Side-chain changes in a minibinder against a bacterial HigA family addiction module antidote protein

Target, the HigA family antidote protein: MKSPLHPGCSIKENCLDPLGLNVTEAAKVLGVTRHTLSRVLNGHAAISPEMAIRLEKAGWSNAEFWLRR

Starting minibinder: SRREKLTKVHEAAMRASSKEEAKRLFREAGLDFSDRAIEAFYNFARFVRNNGGGIEFTPEDFLEKIERYIKLGLMSERLAKDLEEGLRIINQ

Modelled complex:
Amino acid sequence: MKSPLHPGCSIKENCLDPLGLNVTEAAKVLGVTRHTLSRVLNGHAAISPEMAIRLEKAGWSNAEFWLRR
Amino acid sequence: SRREKLTKVHEAAMRASSKEEAKRLFREAGLDFSDRAIEAFYNFARFVRNNGGGIEFTPEDFLEKIERYIKLGLMSERLAKDLEEGLRIINQ
């Protein structure tokens, strides 16, 4: 697995792209607004504990992975 | 048989490093799927590889995960449709 510059790259490359999801669809899957997700994907916001749990519940790795520094 | 098809699909999709290789591996295994279905299996296998399969990720685990993700709406509609086509062929 590549080491992305920020965790948003990992979400896009490892989860969204292979599942064919755009930002709007992914936001719906995660139960967040498009704006909220877009900020994380572009590296303008960190992955919060709440977001990490949402990623885990969608089957996109686990919360510990996303919260690692 | 269904199990034999599933096993071959799982192996080819998980081994492939590109969608072009997936099409070649499916053809070599004697699997008669559309290009769209093959690409769908490849893309879902890529997702599985990227998000941590366990040491024992069986063909049955692959099928169950596909079915769960389709049911829960965790992929694009296009990918879901293409996977459903592939699953119908496996189940024939």

All structures and outcomes described here are computed rather than measured, and each effect is judged at the predicted binding interface.

1. The changes p.Arg46Ser and p.Phe47Ile alter helix 3 of the binder, where Arg46 rests against target Pro18 and Phe47 against target Cys15, Pro18, Leu19 and Trp60. The variant should bind less tightly than its parent, the best design so far, which here is the starting sequence. No reliable bound arrangement emerges, but both replacements are smaller and may leave this hydrophobic patch poorly covered.

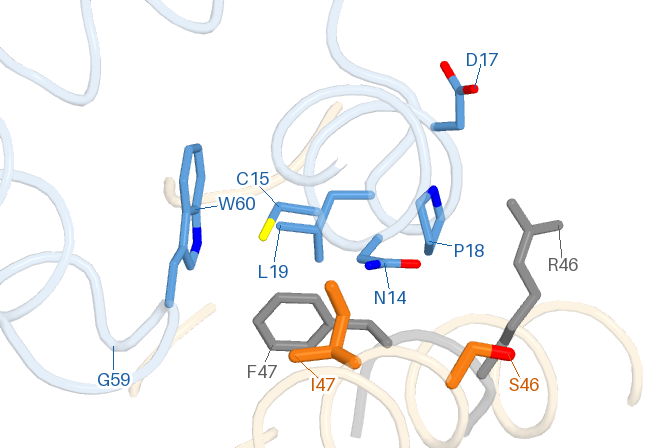
The p.Phe47Ile and p.Arg46Ser changes near target Cys15, Pro18, Leu19 and Trp60, with old side chains in gray, new ones in orange and target residues in blue. The close-ups each come from a single predicted structure, whose polar contacts are dashed; a bond that most other predictions lack is treated as absent in the text.

2. Binder Phe44 in helix 3 and Leu79 in helix 5 both touch target Leu19, and p.Phe44Leu with p.Leu79Phe swaps their side chains. In this variant, the binder's predicted hold is weaker. Its placement on the target is uncertain. Since the overall composition is the same, the fit around target Leu19 may depend on shape as well as hydrophobicity.

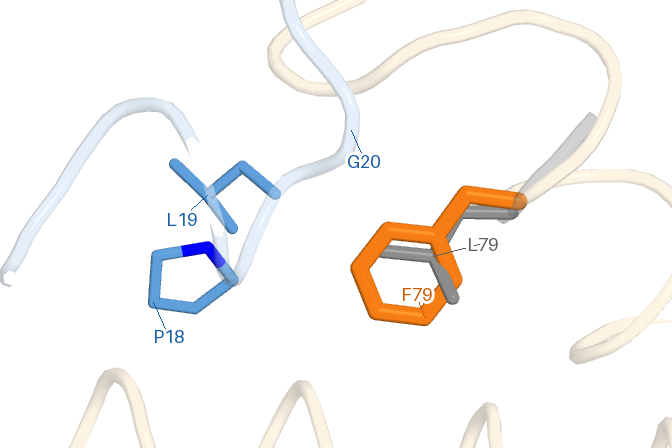
The p.Leu79Phe change beside target Pro18, Leu19 and Gly20.

3. The next variant combines p.Phe47Leu, p.Asn50Ser and p.Met75Trp. In the parent, Phe47 covers the patch around target Pro18 and Trp60, Asn50 lies against target Asn14, and the loop residue Met75 meets target Leu19. Binding probably deteriorates sharply, and the complex cannot be modelled with confidence. Two shortened side chains could leave gaps while the bulky tryptophan crowds the loop, though these effects cannot be separated.

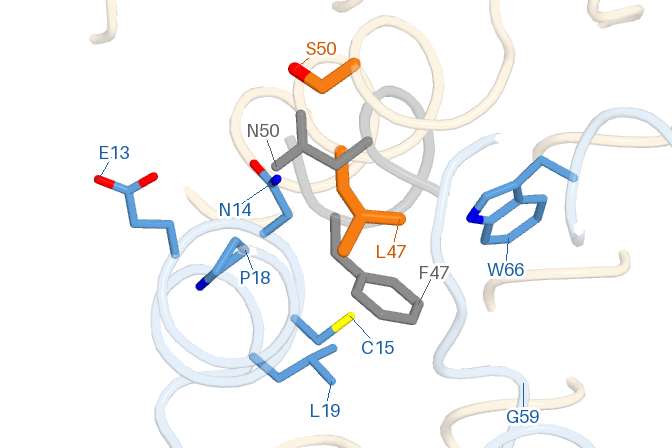
The p.Phe47Leu and p.Asn50Ser changes near target Asn14, Cys15, Pro18 and Leu19.

4. Both p.Leu63Lys and p.Tyr69Phe fall in binder helix 4. Leu63 has no stable contact, whereas Tyr69 touches target Leu19 and hydrogen-bonds to the backbone of target Ala58 and Gly59. The variant should bind more tightly than the parent, and it becomes the new parent. Lys63 stays clear of the target, Phe69 lies against target Leu19 and Gly59, and binder Leu74 shifts from target Val29 to Ala58. The ring may settle better without its hydroxyl, despite the lost hydrogen bonds, but an indirect benefit from the lysine is also possible.

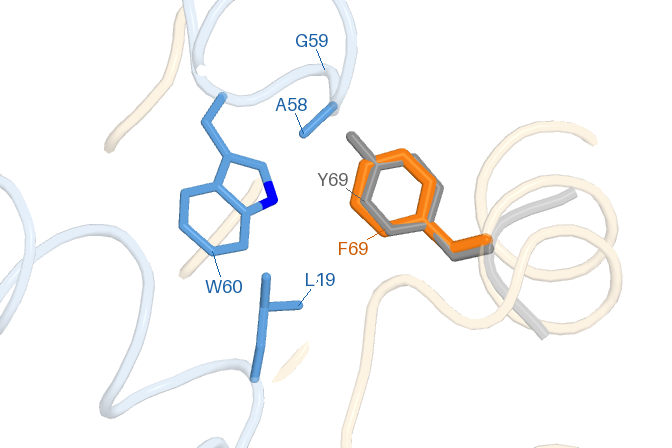
The p.Tyr69Phe change among target Leu19, Ala58, Gly59 and Trp60.

5. The changes p.Arg46Ala, p.Phe47Gln and p.Leu74Val replace both binder residues covering target Pro18, along with the loop residue on target Ala58. The modelled hold is weaker. Ala46 loses contact, while Gln47 keeps target Pro18 and Leu19 and hydrogen-bonds to the Trp60 backbone, but no longer packs against Cys15 or Trp60. Val74 reaches target Val29 and Ala58, and binder Asn51 and Phe69 meet target Trp60, although Phe44 leaves target Leu19. A polar amide probably substitutes poorly for the broad face of a ring.

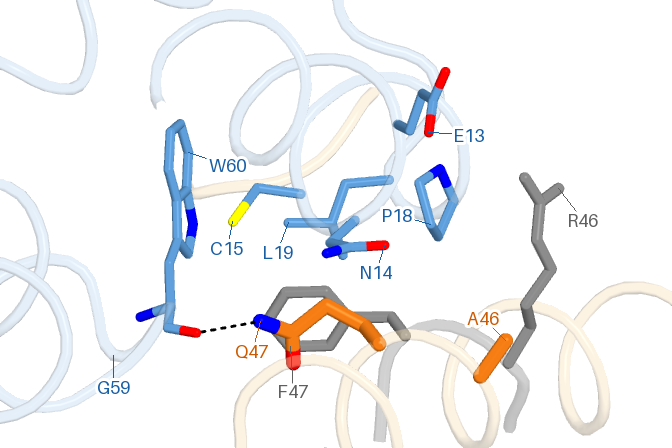
The p.Phe47Gln and p.Arg46Ala changes near target Cys15, Pro18, Leu19 and Trp60.

6. Binder Phe69 touches target Leu19 and Gly59, and Met75 also touches that leucine. For the variant carrying p.Phe69His and p.Met75Leu, binding probably deteriorates. Leu75 preserves its contact, but His69 only grazes target Leu19 and Ala58. Binder Asn51 gains target Trp60, and Leu74 moves from target Ala58 to Val29. The smaller, more polar imidazole seems to fill the site less well than a phenyl ring.

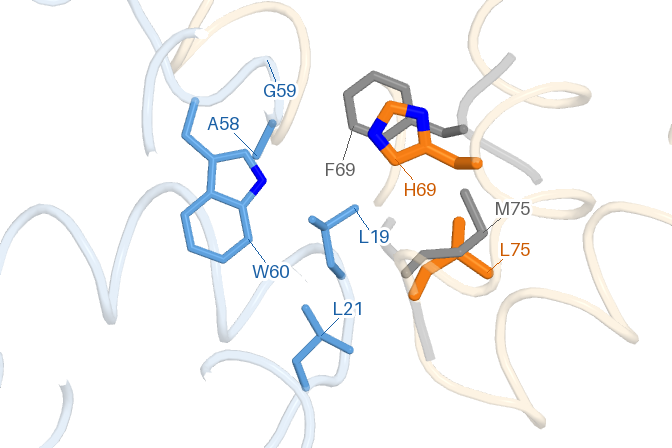
The p.Phe69His and p.Met75Leu changes near target Leu19, Leu21, Ala58 and Gly59.

7. With p.Phe69Leu and p.Leu74Phe, the binder exchanges the ring on target Leu19 and Gly59 with the leucine on target Ala58. This variant should bind less tightly than the parent. Phe74 spans target Val29 and Ala58, but Leu69 loses both former contacts and merely brushes target Ala58. Extra coverage from the loop apparently does not make up for the shorter reach at position 69.

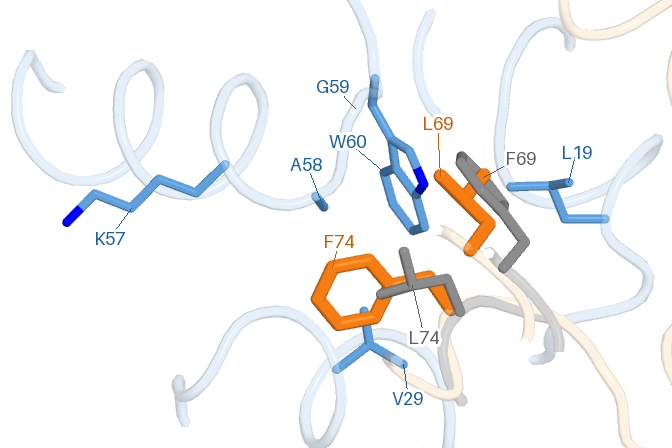
The p.Leu74Phe and p.Phe69Leu changes near target Leu19, Val29, Ala58 and Gly59.

8. The changes p.Asn43Tyr, p.Phe47Leu and p.Asn50His run along one face of binder helix 3. Asn43 skims target Pro18, Phe47 covers the adjoining hydrophobic patch, and Asn50 touches target Asn14. The predicted hold is much weaker, with no dependable model of the complex. As in variant 3, a large loss accompanies the joint replacement of Phe47 and Asn50, which suggests that this pair matters, although each variant has a third change.

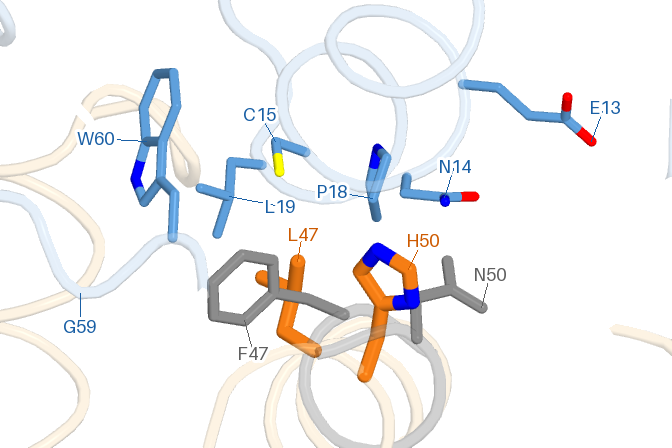
The p.Phe47Leu and p.Asn50His changes laid onto the parent's pose, near target Asn14, Cys15, Pro18 and Trp60.

9. Here p.Phe44Leu and p.Phe47Leu replace two binder rings that share target Leu19, and p.Leu74Pro alters the loop beside target Ala58. Binding probably deteriorates. Leu44 makes no lasting contact, and Leu47 retains target Cys15, Leu19 and Trp60 but loses Pro18. The Pro74 backbone hydrogen-bonds to target Trp60, and binder Lys65 to the backbone of target Gly59. These polar gains seem insufficient to offset the lost nonpolar packing.

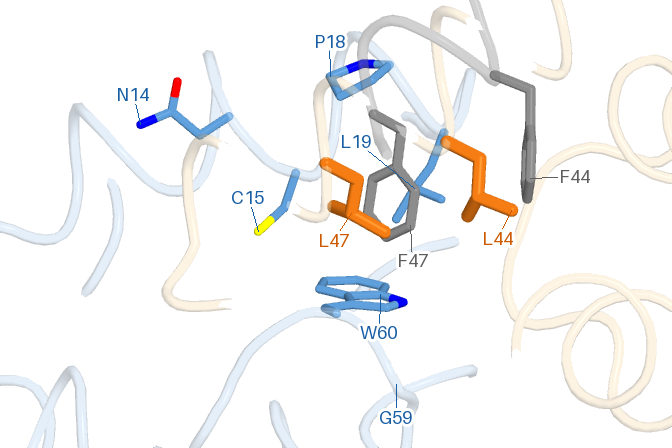
The p.Phe47Leu and p.Phe44Leu changes near target Cys15, Pro18, Leu19 and Trp60.

10. This variant carries p.Asn43Val, p.Phe44Met and p.Ser76Asn. In the parent, Asn43 skims target Pro18, Phe44 touches target Leu19, and the loop residue Ser76 lies against target Gly20 while forming a backbone-to-backbone hydrogen bond with target Leu19. The variant should bind far less tightly, and its position on the target is unresolved. A backbone bond requires close approach, which a larger residue at 76 might obstruct, and losing the Phe44 ring may add to the cost.

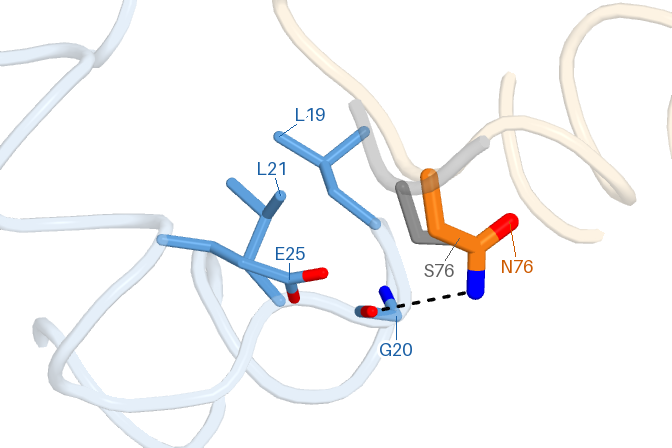
The p.Ser76Asn change beside target Leu19, Gly20, Leu21 and Glu25.

11. The changes p.Asn43Leu and p.Arg46Glu affect binder residues bordering target Pro18, while p.Phe69Ala removes the ring on target Leu19 and Gly59. The computed hold is much weaker, and no convincing complex forms. Alanine could leave a cavity, and glutamate brings negative charge toward a target segment that already carries Glu13 and Asp17. Either could contribute.

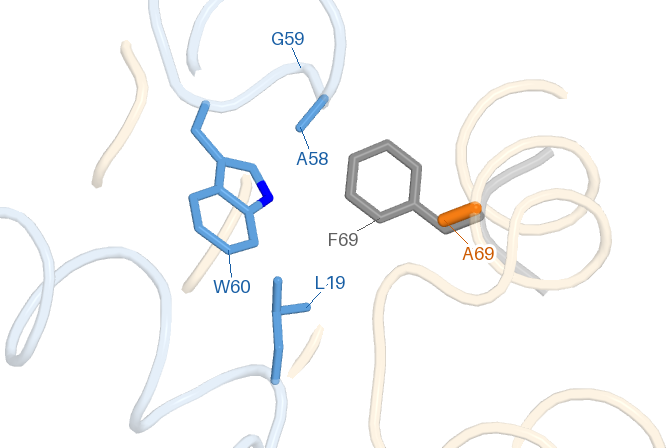
The p.Phe69Ala change near target Leu19, Ala58, Gly59 and Trp60.

12. In the next variant, p.Arg46Ala shortens the binder side chain on target Pro18, p.Phe69Tyr restores the hydroxyl near target Leu19 and Gly59, and p.Met75Val alters another contact with that leucine. Binding probably deteriorates. Ala46 loses contact, while Tyr69 and Val75 both keep target Leu19, the tyrosine without its original hydrogen bonds. Binder Asn51 gains target Trp60 and a bond to the target Ser61 backbone, and Leu74 trades target Ala58 for Val29. The result fits a preference for Phe69, but uncovering target Pro18 could equally explain it.

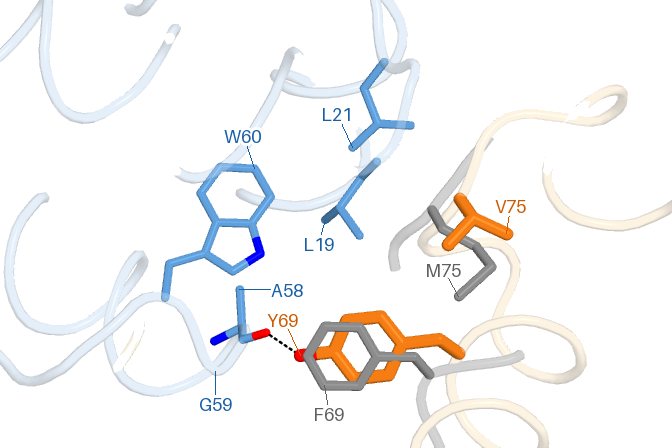
The p.Phe69Tyr and p.Met75Val changes near target Leu19, Leu21, Ala58 and Gly59.

13. The changes p.Phe69Met, p.Leu74Met and p.Ser76Glu replace the binder residues on target Leu19 and Gly59, on Ala58, and on Leu19 and Gly20, respectively. The variant should bind far less tightly than the parent, and it cannot be placed reliably. As in variant 10, position 76 may lack room for a larger residue, here also an acidic one near target Glu25. Two flexible methionines may further loosen the packing.

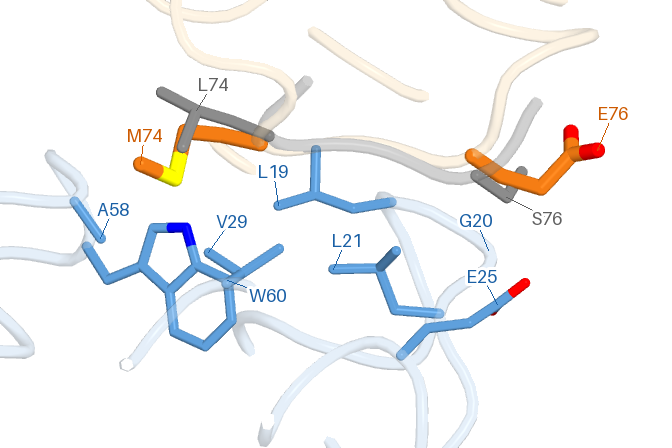
The p.Leu74Met and p.Ser76Glu changes near target Leu19, Gly20, Glu25 and Ala58.

14. With p.Phe47Tyr, the binder ring on target Cys15, Pro18, Leu19 and Trp60 gains a hydroxyl, while p.Asn51Asp alters a residue that hydrogen-bonds to the backbone of target Asn14. The predicted hold is weaker. Tyr47 keeps the ring's contacts and bonds to the target Gly59 backbone, Asp51 bonds to target Ser61 instead of Asn14, and binder Phe69 gains target Trp60. These added contacts do not explain the decline. Burying a hydroxyl and a charge may cost more than their new bonds repay.

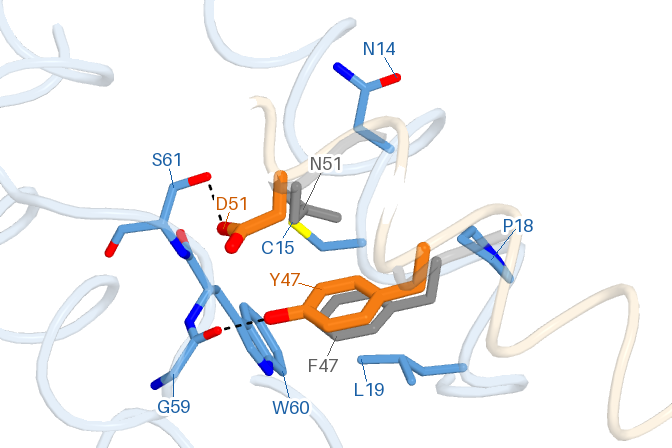
The p.Phe47Tyr and p.Asn51Asp changes near target Asn14, Gly59, Trp60 and Ser61.

15. The changes p.Arg3Glu, p.Arg36Lys and p.Lys65Ile lie in binder helices 1, 3 and 4, at positions with no stable target contact. Binding probably improves, and the variant becomes the parent. Glu3 and Lys36 remain off the interface, but Ile65 packs against target Trp66 and Leu67. Binder Phe47 and Val48 also meet target Trp66, Asn50 bonds to the target Asn14 backbone, and Phe69 leaves target Gly59. Extending the hydrophobic interface through isoleucine is the likeliest explanation, although that change is not tested alone.

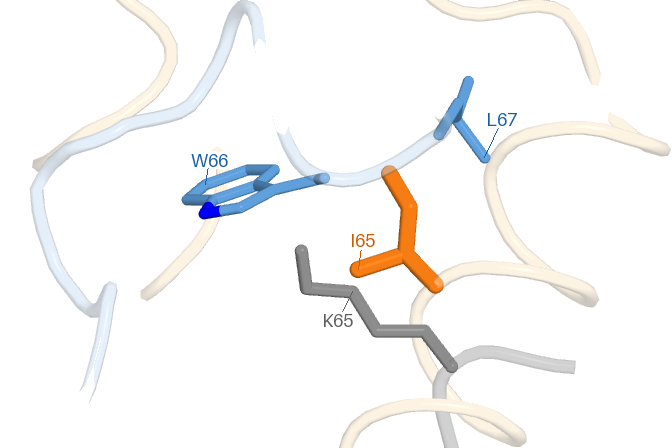
The p.Lys65Ile change beside target Trp66 and Leu67.

16. This variant combines p.Ala12Ile in helix 1, p.Gly52Ala in a loop and p.Leu72Lys in helix 4. Binder Gly52 grazes target Ala63 and Trp66, and the other two have no stable contact. The variant should bind far more tightly than the parent, and it is retained. Ala52 still only grazes the same residues, while Ile12 and Lys72 stay off the interface, so their own contacts do not explain the gain. Elsewhere, binder Asn51 meets target Ser61, Arg68 packs against target Leu67 and bonds to its backbone, and Phe69 leaves target Leu19. The changes may act indirectly, by firming the fold or adjusting how it sits.

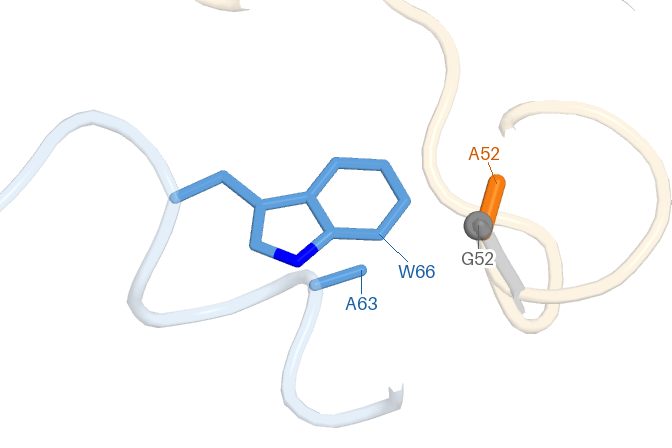
The p.Gly52Ala change near target Ala63 and Trp66.

The best design overall is variant 16, which accumulates the changes of variants 4, 15 and 16. Its interface is modelled with confidence, and it is predicted to bind far better than the starting design.

Final minibinder: SREEKLTKVHEIAMRASSKEEAKRLFREAGLDFSDKAIEAFYNFARFVRNNAGGIEFTPEDFKEIIERFIKKGLMSERLAKDLEEGLRIINQ

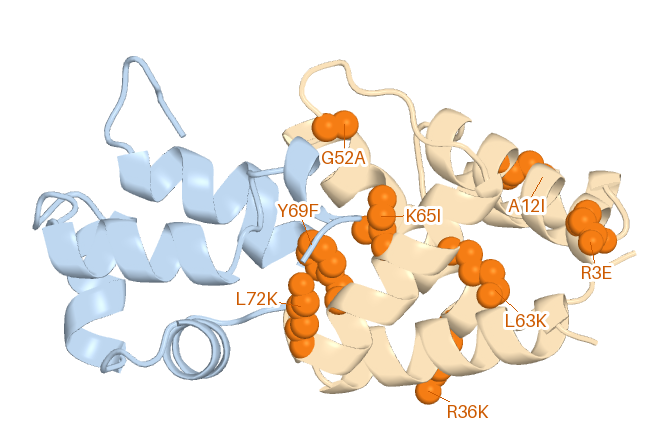
The whole final complex, with the target in pale blue, the binder in pale orange and side chains that differ from the start as orange spheres.

The predictions favor a binder that covers two neighboring hydrophobic regions of this target. Around target Pro18 and Leu19, they favor phenylalanines at binder positions 44 and 47, the long side chain of Arg46, and nonpolar support from Met75 and Leu79. Around target Trp66 and Leu67, they favor hydrophobic packing from binder Val48, Phe57, Ile65 and Phe69, with Arg68 bonding to the target backbone. Binder Phe47 bridges the two regions. At the margins, the favored residues are neutral amides at binder positions 50 and 51 for target Asn14 and Ser61, leucine at 74 for target Ala58, and a small serine at 76 that bonds to the backbone of target Leu19 and Gly20.

The predictions disfavor shrinking the rings at binder positions 44, 47 and 69 or making them more polar, shortening Arg46, enlarging Ser76, and introducing acidic residues at 46, 51 or 76. Because every variant combines changes, these preferences are inferred from recurring patterns and modelled contacts. Taken together, they favor close nonpolar packing over extra hydrogen bonds gained at its expense.